Editing a nanobody against a cupin barrel protein

The target is Cupin 2 conserved barrel domain-containing protein.

Target sequence: MIITRLYNDEKGESHFTDIEVEIFDSGNIGKLSEKFPVNEIIFRETSGDYYYDFHNAPQRQFIILLEGEIQIETSLGEVRNFKAGEVLLVEDTEGKGHKTKSVDGKLRRSIFVTLGDNDVKIE

Starting nanobody, numbered sequentially rather than by an antibody scheme: QVQLQESGGGLVQAGGSLRLSCAASGSISSIHKMGWYRQAPGKQRELVAAIYSKGSTFYANSVKGRFTISRDNAANTVYLQMNSLKPEDTAVYYCNVMDYIGGYFREQYWGQGTQVTVSS

This is the structural model for those sequences.
Amino acid sequence: MIITRLYNDEKGESHFTDIEVEIFDSGNIGKLSEKFPVNEIIFRETSGDYYYDFHNAPQRQFIILLEGEIQIETSLGEVRNFKAGEVLLVEDTEGKGHKTKSVDGKLRRSIFVTLGDNDVKIE
Amino acid sequence: QVQLQESGGGLVQAGGSLRLSCAASGSISSIHKMGWYRQAPGKQRELVAAIYSKGSTFYANSVKGRFTISRDNAANTVYLQMNSLKPEDTAVYYCNVMDYIGGYFREQYWGQGTQVTVSS
């Protein structure tokens, strides 16, 4: 299962990379990943005119998009669009951060799942 | 609402020092980032230095080793010590505070700006 990671490097620039979350055959229930410890879940609705200039993730967190299409721009100008069904791991907690905006004018629904103090690698 | 009170700008000769301060007051939920941006005439505003809620810091390459950011958490105050100033450091310096709630960015606040002028 492929998810997008957004992170900062030692110079404070933000970047995208793709992560494969390994899933294993688990019989009749399908394929499962290993368990990842998490801290909090947050349900969010935002209007379709959302725009935020450069800002950081406040902590390591997953963003699960349920509705709406968003665009994220890194500090070096790389742009990606994300839509319903996509999962992001957002970890640019320091440096220049990223921009986020709505691109389809629709209500945005998303779930945030924070990692808290859990030192978990999602690689 | 959050209010930002900046001070410490002025005119200084190259090689000199200035210390900027910015005090945040008002309804603050969770500050993740306090920092300083600067903007010279005709240029885009750039991040100069930041300090984060866990105490880590960021510096632009152009100021590393010359500038030091620090924070007084009890007073919600951020400082920028600027040493070995160069004419290219001349800009309006803006305090920035980023407020978060529930794992998402809520609001950012800007100071009015303080002029720093470095003469050769």
């Amino acid at each position: 299962m492929i998810i997008t990671r957004l992170y900062n490097d030692e110079k404070g620039e933000s970047h995208f990379t793709d992560i494969e979350v390994e899933i294993f055959d688990s019989g009749n229930i399908g394929k499962l990943s290993e368990k990842f410890p998490v801290n909090e879940i947050i349900f969010r609705e935002t209007s379709g005119d959302y725009y935020y200039d450069f800002h950081n993730a406040p902590q390591r967190q997953f963003i699960i998009l349920l509705e709406g299409e968003i665009q994220i721009e890194t500090s070096l100008g790389e742009v990606r669009n994300f839509k319903a069904g996509e999962v992001l791991l957002v970890e640019d907690t320091e440096g220049k951060g990223h921009k986020t905006k709505s691109v389809d004018g629709k209500l945005r629904r998303s779930i945030f799942v924070t990692l808290g103090d859990n030192d978990v690698k999602i690689e | 609402q959050v209010q930002l009170q900046e001070s410490g700008g002025g005119l200084v000769q190259a090689g000199g020092s200035l210390r900027l301060s910015c005090a945040a007051s008002g309804s603050i939920s969770s500050i993740h980032k306090m920092g300083w941006y600067r903007q010279a005439p005709g240029k885009q505003r750039e991040l100069v230095a930041a300090i984060y809620s866990k105490g880590s810091t960021f510096y632009a390459n152009s100021v590393k080793g010359r500038f030091t950011i620090s924070r007084d958490n009890a007073a919600n105050t951020v400082y920028l010590q600027m040493n070995s100033l160069k004419p290219e450091d001349t800009a309006v310096y803006y305090c920035n505070v980023m407020d978060y709630i529930g794992g998402y960015f809520r609001e950012q606040y800007w100071g009015q700006g303080t002029q720093v002028t470095v003469s050769s």

All structures and effects on binding described here are computed predictions, and none has been tested by experiment.

Step 1. What happens to binding in the nanobody variant with S56N, G102Q, Y104P and F105L?

Result: It is predicted to go down. The edits put an amide into each of the binding loops CDR2 and CDR3 and remove two aromatic rings from CDR3. Neither design settles into a reliable position on the target, so contacts cannot explain the decline. The starting nanobody remains the parent sequence, the best design so far and the one that receives the next edits.

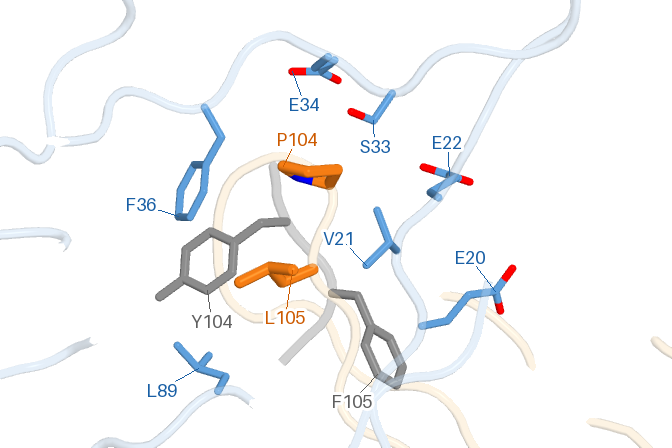
Binder edits Y104P and F105L near target E20, F36 and L89, with old side chains in gray, new ones in orange and target residues in blue. Here and below, any dashes link polar atoms that lie close in one sampled model; some don't hold up in repeat predictions, and the text doesn't count them.

Step 2. What happens to binding of the target when the binder carries Y52N, F58Y, G102Q and Y104R?

Result: Binding is expected to deteriorate. All four replacements, two in CDR2 and two in CDR3, are polar or charged. The binder's placement is still uncertain, so no particular interaction can be blamed. The edits are dropped.

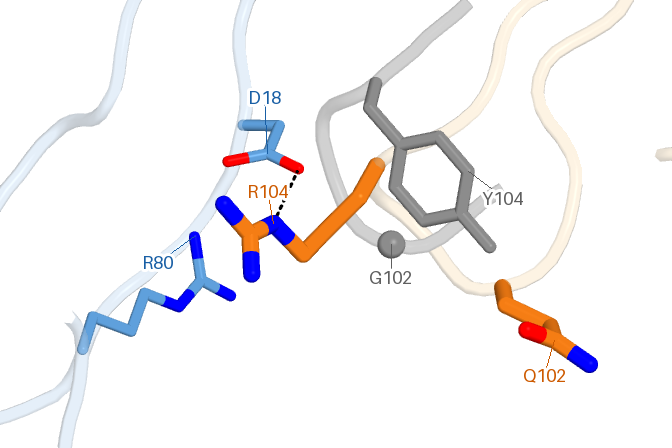
Binder edits Y104R and G102Q beside target D18 and R80.

Step 3. Would S56R, Y100F, G103F and F105A tighten or loosen the grip on the target?

Result: Loosen it, by prediction. CDR2 gains a positive charge, while CDR3 loses a hydroxyl at 100, gains a ring at 103 and loses one at 105. Without a dependable complex the cause stays open, and the parent sequence is unchanged.

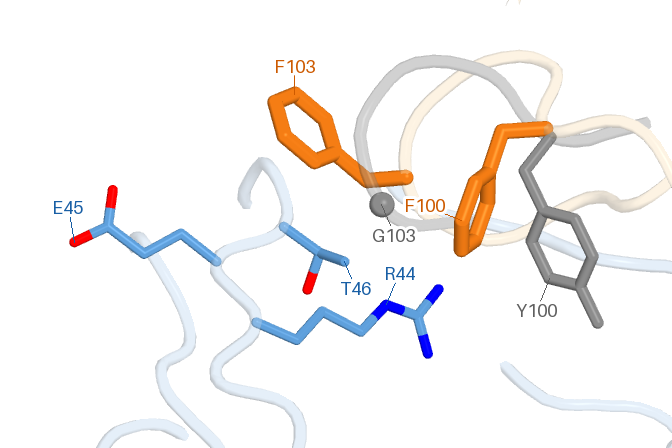
Binder edits Y100F and G103F beside target R44, E45 and T46.

Step 4. Is F58D favourable or unfavourable for binding?

Result: Favourable, in the model. With a small acid replacing this CDR2 ring, the binder takes up a defined position on the target. Yet D58 itself only grazes target G95, so its contacts do not explain the gain. F58D enters the parent sequence.

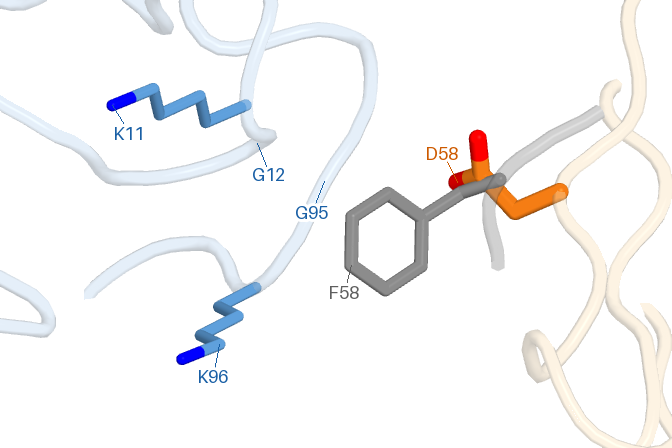
Binder edit F58D with target K11, G12, G95 and K96.

Step 5. What happens to binding in the variant with Y52N, S53P, S56D and Y104F?

Result: It is predicted to go down sharply. In the parent's CDR2, Y52 rests against target E94 and hydrogen-bonds to the backbone of target G95, S56 hydrogen-bonds to target E94, and S53 brushes target P58. In CDR3, Y104 lies against target R44 and F112.

The variant has no reliable placement. Plausibly, aspartate at 56 repels target E94, and asparagine at 52 cannot replace the broad face of tyrosine, but the four edits cannot be separated. None is kept.

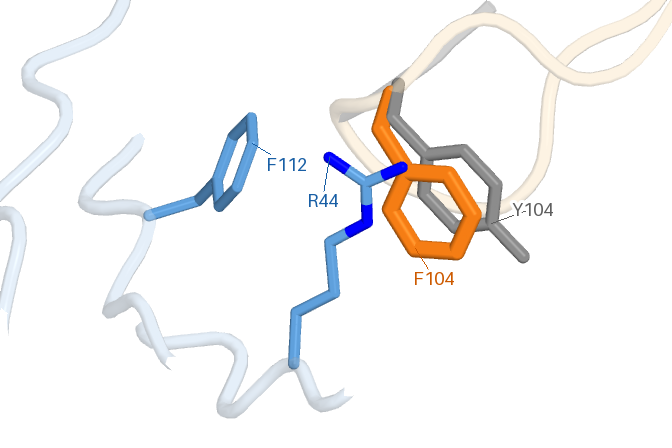
Binder edit Y104F beside target R44 and F112.

Step 6. What happens to binding of the target when the binder carries Y100W?

Result: Predicted binding deteriorates greatly. Binder Y100, in CDR3, hydrogen-bonds to the backbone of target N56 and sits against target N56 and P58. With tryptophan, the complex becomes uncertain. The larger ring system may not fit beside this target loop, or may be unable to reproduce the hydrogen bond. The parent sequence keeps Y100.

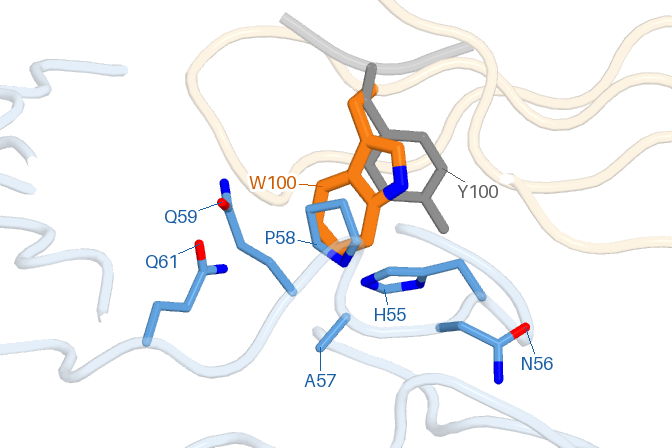
Binder edit Y100W along target H55 to Q59, with Q61 also drawn.

Step 7. Would D58F, M98E, Y100T and Y104V tighten or loosen the grip on the target?

Result: Tighten it, the model suggests. The restored F58 lies against target K11 and G12, where a ring can cover lysine's hydrocarbon stem and glycine's exposed backbone, so the acid at 58 is evidently dispensable in this setting. In CDR3, M98 only skimmed target F54 and H55, whereas E98 presses against H55 and hydrogen-bonds to the target's N56 backbone. The smaller T100 keeps contact with target P58 but gives up N56, and V104 meets target I42 and R44 where tyrosine met R44 and F112.

Elsewhere, binder framework residue L47 reaches target G95, and binder E107 hydrogen-bonds to the target's Y52. The binder's G103 backbone switches its hydrogen bond from target Q61 to Q59, and binder K33 loses its bond to target G95. No single edit can take the credit, and all four are carried forward.

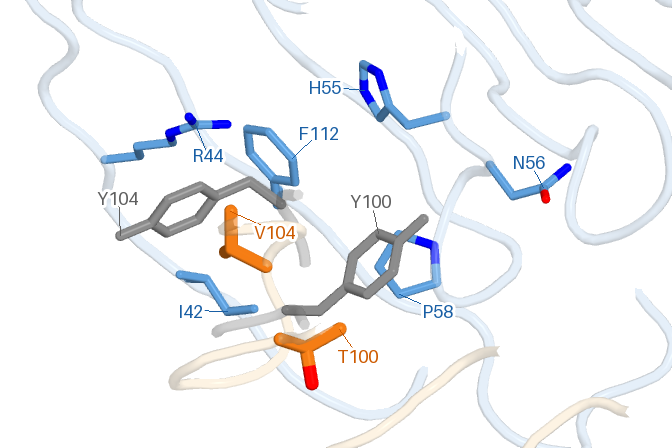
Binder edits Y104V and Y100T among target I42, R44, N56, P58 and F112.

Step 8. Is the combination of D99L, G103F and R106T favourable or unfavourable for binding?

Result: It is predicted to be favourable. All three edits are in CDR3. R106 made only glancing contact with the target's Y52, while the short, polar T106 hydrogen-bonds to the backbone of target N56 and nestles against P58. F103 keeps the backbone bond that glycine made to target Q59, and position 99 has no lasting target contact before or after.

Binder K33 regains its bond to target G95, and E98 shifts its packing from target H55 to N56. The V104 backbone gains a hydrogen bond to target Q61, while V104 eases off target R44 and T100 off target P58. The new contacts at 106 may help, as may a change in loop shape, but the contributions are not isolated. All three edits join the parent sequence.

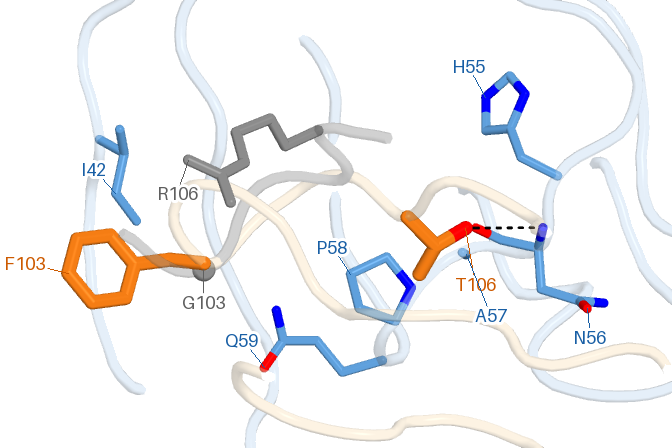
Binder edits G103F and R106T with target I42, N56, P58 and Q59.

Step 9. What happens to binding in the variant with Y52R, S56G, F58I and T106S?

Result: It is expected to fall steeply. The CDR2 edits replace Y52 and S56, which both hold target E94, and the ring lying on target K11 and G12. Serine at 106 keeps a hydroxyl but lacks the methyl that may help threonine fit against target P58. The variant has no clear binding position, and any of these losses could contribute. The parent sequence stands.

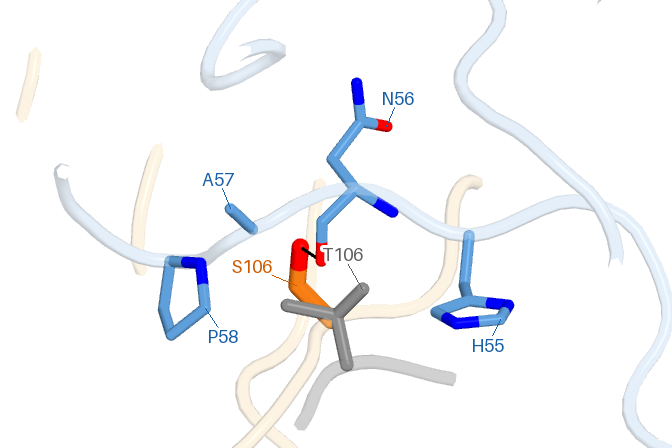
Binder edit T106S beside target H55, N56, A57 and P58.

Step 10. What happens to binding of the target when the binder carries K33S, Y52K, V104Q and T106W?

Result: Modelled binding deteriorates severely. In the parent, K33 of CDR1 and Y52 of CDR2 both hydrogen-bond to the target's G95 backbone, and V104 sits against target I42, Q61 and F112. The variant cannot be placed reliably. Serine may be too short at 33, glutamine too polar for target I42 and F112, or tryptophan too bulky for threonine's place by target N56 and P58. The edits are discarded.

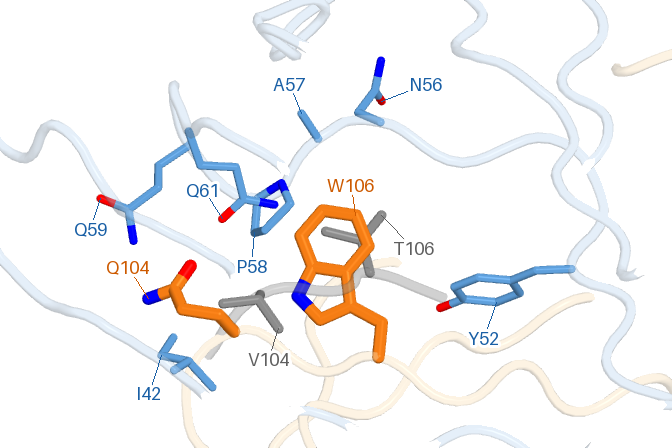
Binder edits T106W and V104Q with target I42, N56, P58 and Q61.

Step 11. Would H32N, K33R and E98Q tighten or loosen the grip on the target?

Result: Loosen it considerably, by prediction. In CDR1, H32 lay against target P58 and hydrogen-bonded to the target's T93 backbone, while N32 merely brushes target N56 and P58. R33 preserves the bond to target G95. Q98 keeps the contacts with target N56 and even adds a hydrogen bond to it, but binder L47 loses its packing against target G95.

The losses at 32 and 47 are the most visible explanation, though no edit is tested alone. An extra hydrogen bond does not guarantee a better design, and the parent sequence is retained.

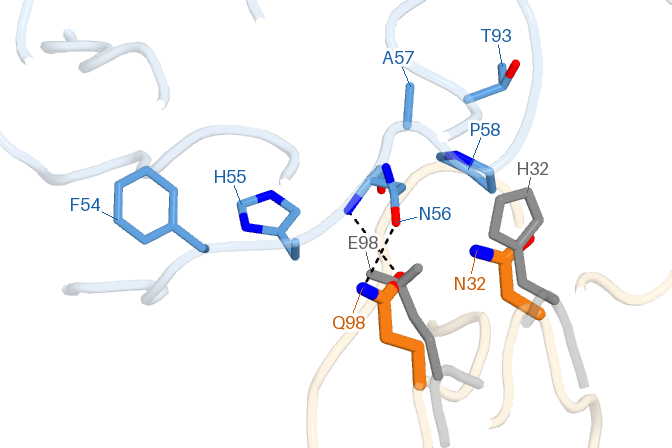
Binder edits E98Q and H32N with target H55, N56, P58 and T93.

Step 12. Is Q108S favourable or unfavourable for binding?

Result: Neither; it looks about neutral in the model. Q108, in CDR3, only skims target F54, H55, N56 and K96, and serine skims F54 alone, while binder E98 recovers its packing against target H55. Position 108 seems to be peripheral. The parent sequence keeps Q108.

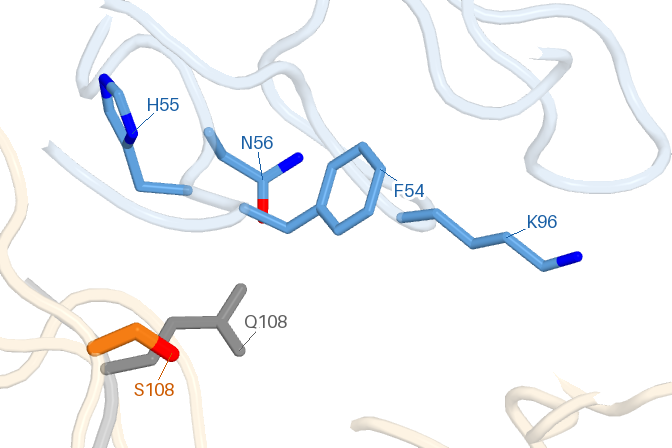
Binder edit Q108S near target F54, H55, N56 and K96.

Step 13. What happens to binding in the variant with S56G, F58W and T100Q?

Result: It is predicted to drop a long way. Glycine removes the side chain at 56, where serine hydrogen-bonds to target E94. Tryptophan enlarges the ring facing target K11 and G12, and glutamine lengthens a residue that just reaches target P58. A lost bond or crowding could be responsible, but the variant's placement is too uncertain to tell. None of the edits is kept.

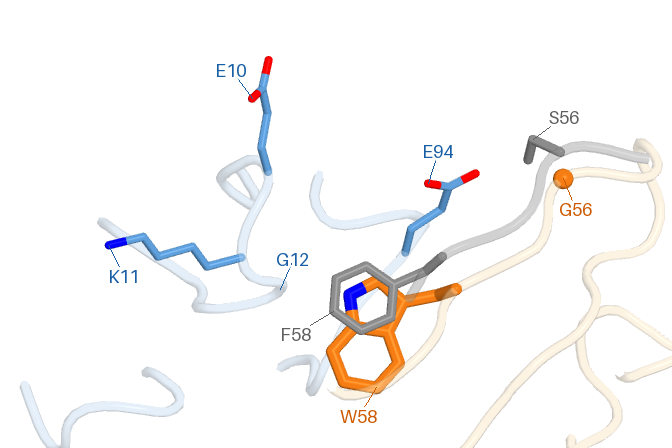
Binder edits F58W and S56G with target E10, K11, G12 and E94.

Step 14. What happens to binding of the target when the binder carries Y52N, E98I and F105W?

Result: Binding is expected to deteriorate markedly. The binder loses the tyrosine that engages target E94 and G95, and a hydrophobic side chain replaces the glutamate bonded to the target's N56 backbone. F105, which lies against target R44 and F112, becomes bulkier. No trustworthy complex emerges to show which change matters most, and the parent sequence stays.

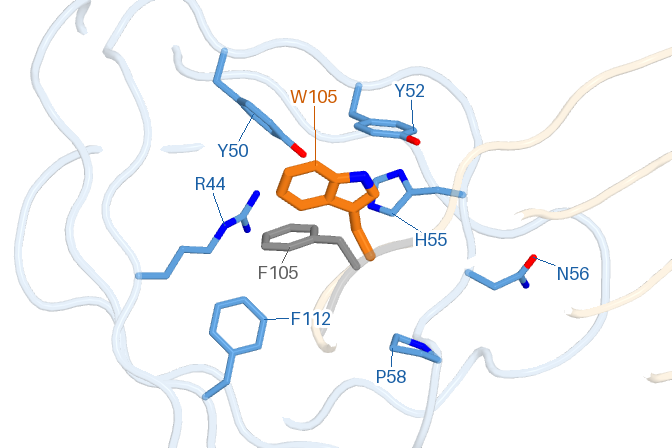
Binder edit F105W among target R44, Y50, Y52 and F112.

Step 15. Would V104F tighten or loosen the grip on the target?

Result: Loosen it, in the model. Phenylalanine keeps the backbone hydrogen bond to target Q61 and the contacts with target I42 and F112, but trades packing against Q61 for R44. Since tyrosine also gave way to valine in the improved design of step 7, this site appears to suit a compact, branched side chain better than a ring. V104 is retained.

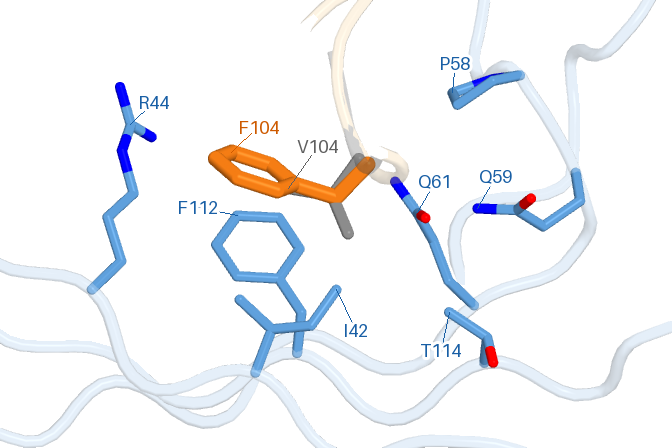
Binder edit V104F with target I42, R44, Q61 and F112.

Step 16. Is the combination of Y52V, E98D, T100S and F105L favourable or unfavourable for binding?

Result: It is predicted to be strongly unfavourable. Every side chain shrinks. The binder loses the rings facing target E94 and the target's R44 and F112 pair, aspartate at 98 may fall short of target N56, and serine trims the residue beside target P58. Reduced reach and packing are a reasonable guess, since the variant has no dependable position. The edits are dropped.

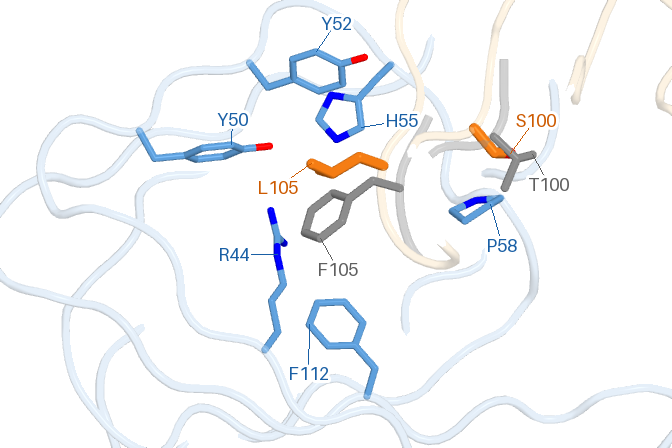
Binder edits F105L and T100S near target R44, Y52, P58 and F112.

The best design overall is the parent sequence from step 8, predicted to bind far better than the start and with a confidently modelled interface. It carries M98E, D99L, Y100T, G103F, Y104V and R106T, all in CDR3, with position 58 back at phenylalanine.

Final sequence: QVQLQESGGGLVQAGGSLRLSCAASGSISSIHKMGWYRQAPGKQRELVAAIYSKGSTFYANSVKGRFTISRDNAANTVYLQMNSLKPEDTAVYYCNVELTIGFVFTEQYWGQGTQVTVSS

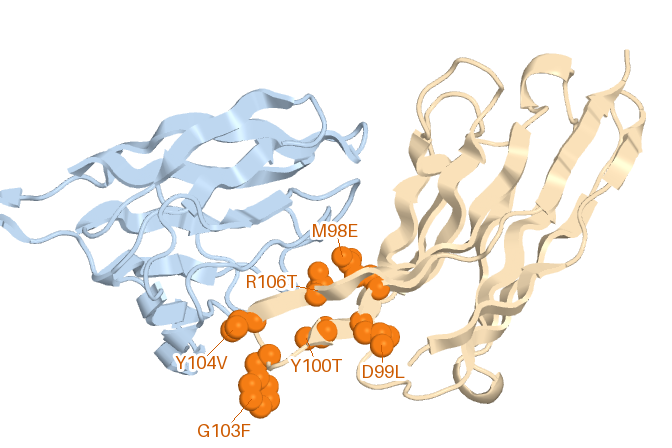
The whole final complex, with the target in pale blue, the binder in pale orange and side chains that differ from the start as orange spheres.

Against this target, the predictions favour a CDR3 that covers the strand residues with hydrophobic side chains and offers polar groups to the neighbouring loop's backbone. That means a compact valine at 104 against target I42, Q61 and F112, phenylalanine at 105 against target R44 and F112, and glutamate at 98 and threonine at 106 bonding to target N56. The binder's backbone at 103 and 104 adds bonds to target Q59 and Q61.

Outside CDR3, they favour the original residues: histidine at 32 for target P58 and T93, lysine at 33 for target G95, tyrosine at 52 for target E94 and G95, and a small hydroxyl at 56 for target E94. Leucine at 47 covers target G95 and K96, and phenylalanine at 58 covers target K11 and G12. Most of these preferences are inferred from contacts and grouped edits, while position 108 accepts serine with little predicted effect.

Single edits argue against phenylalanine at 104 and, in an earlier parent sequence, tryptophan at 100. Every group that replaces binder Y52, S56 or F105 also lowers predicted binding, so the predictions favour leaving those three in place, although none is tested alone.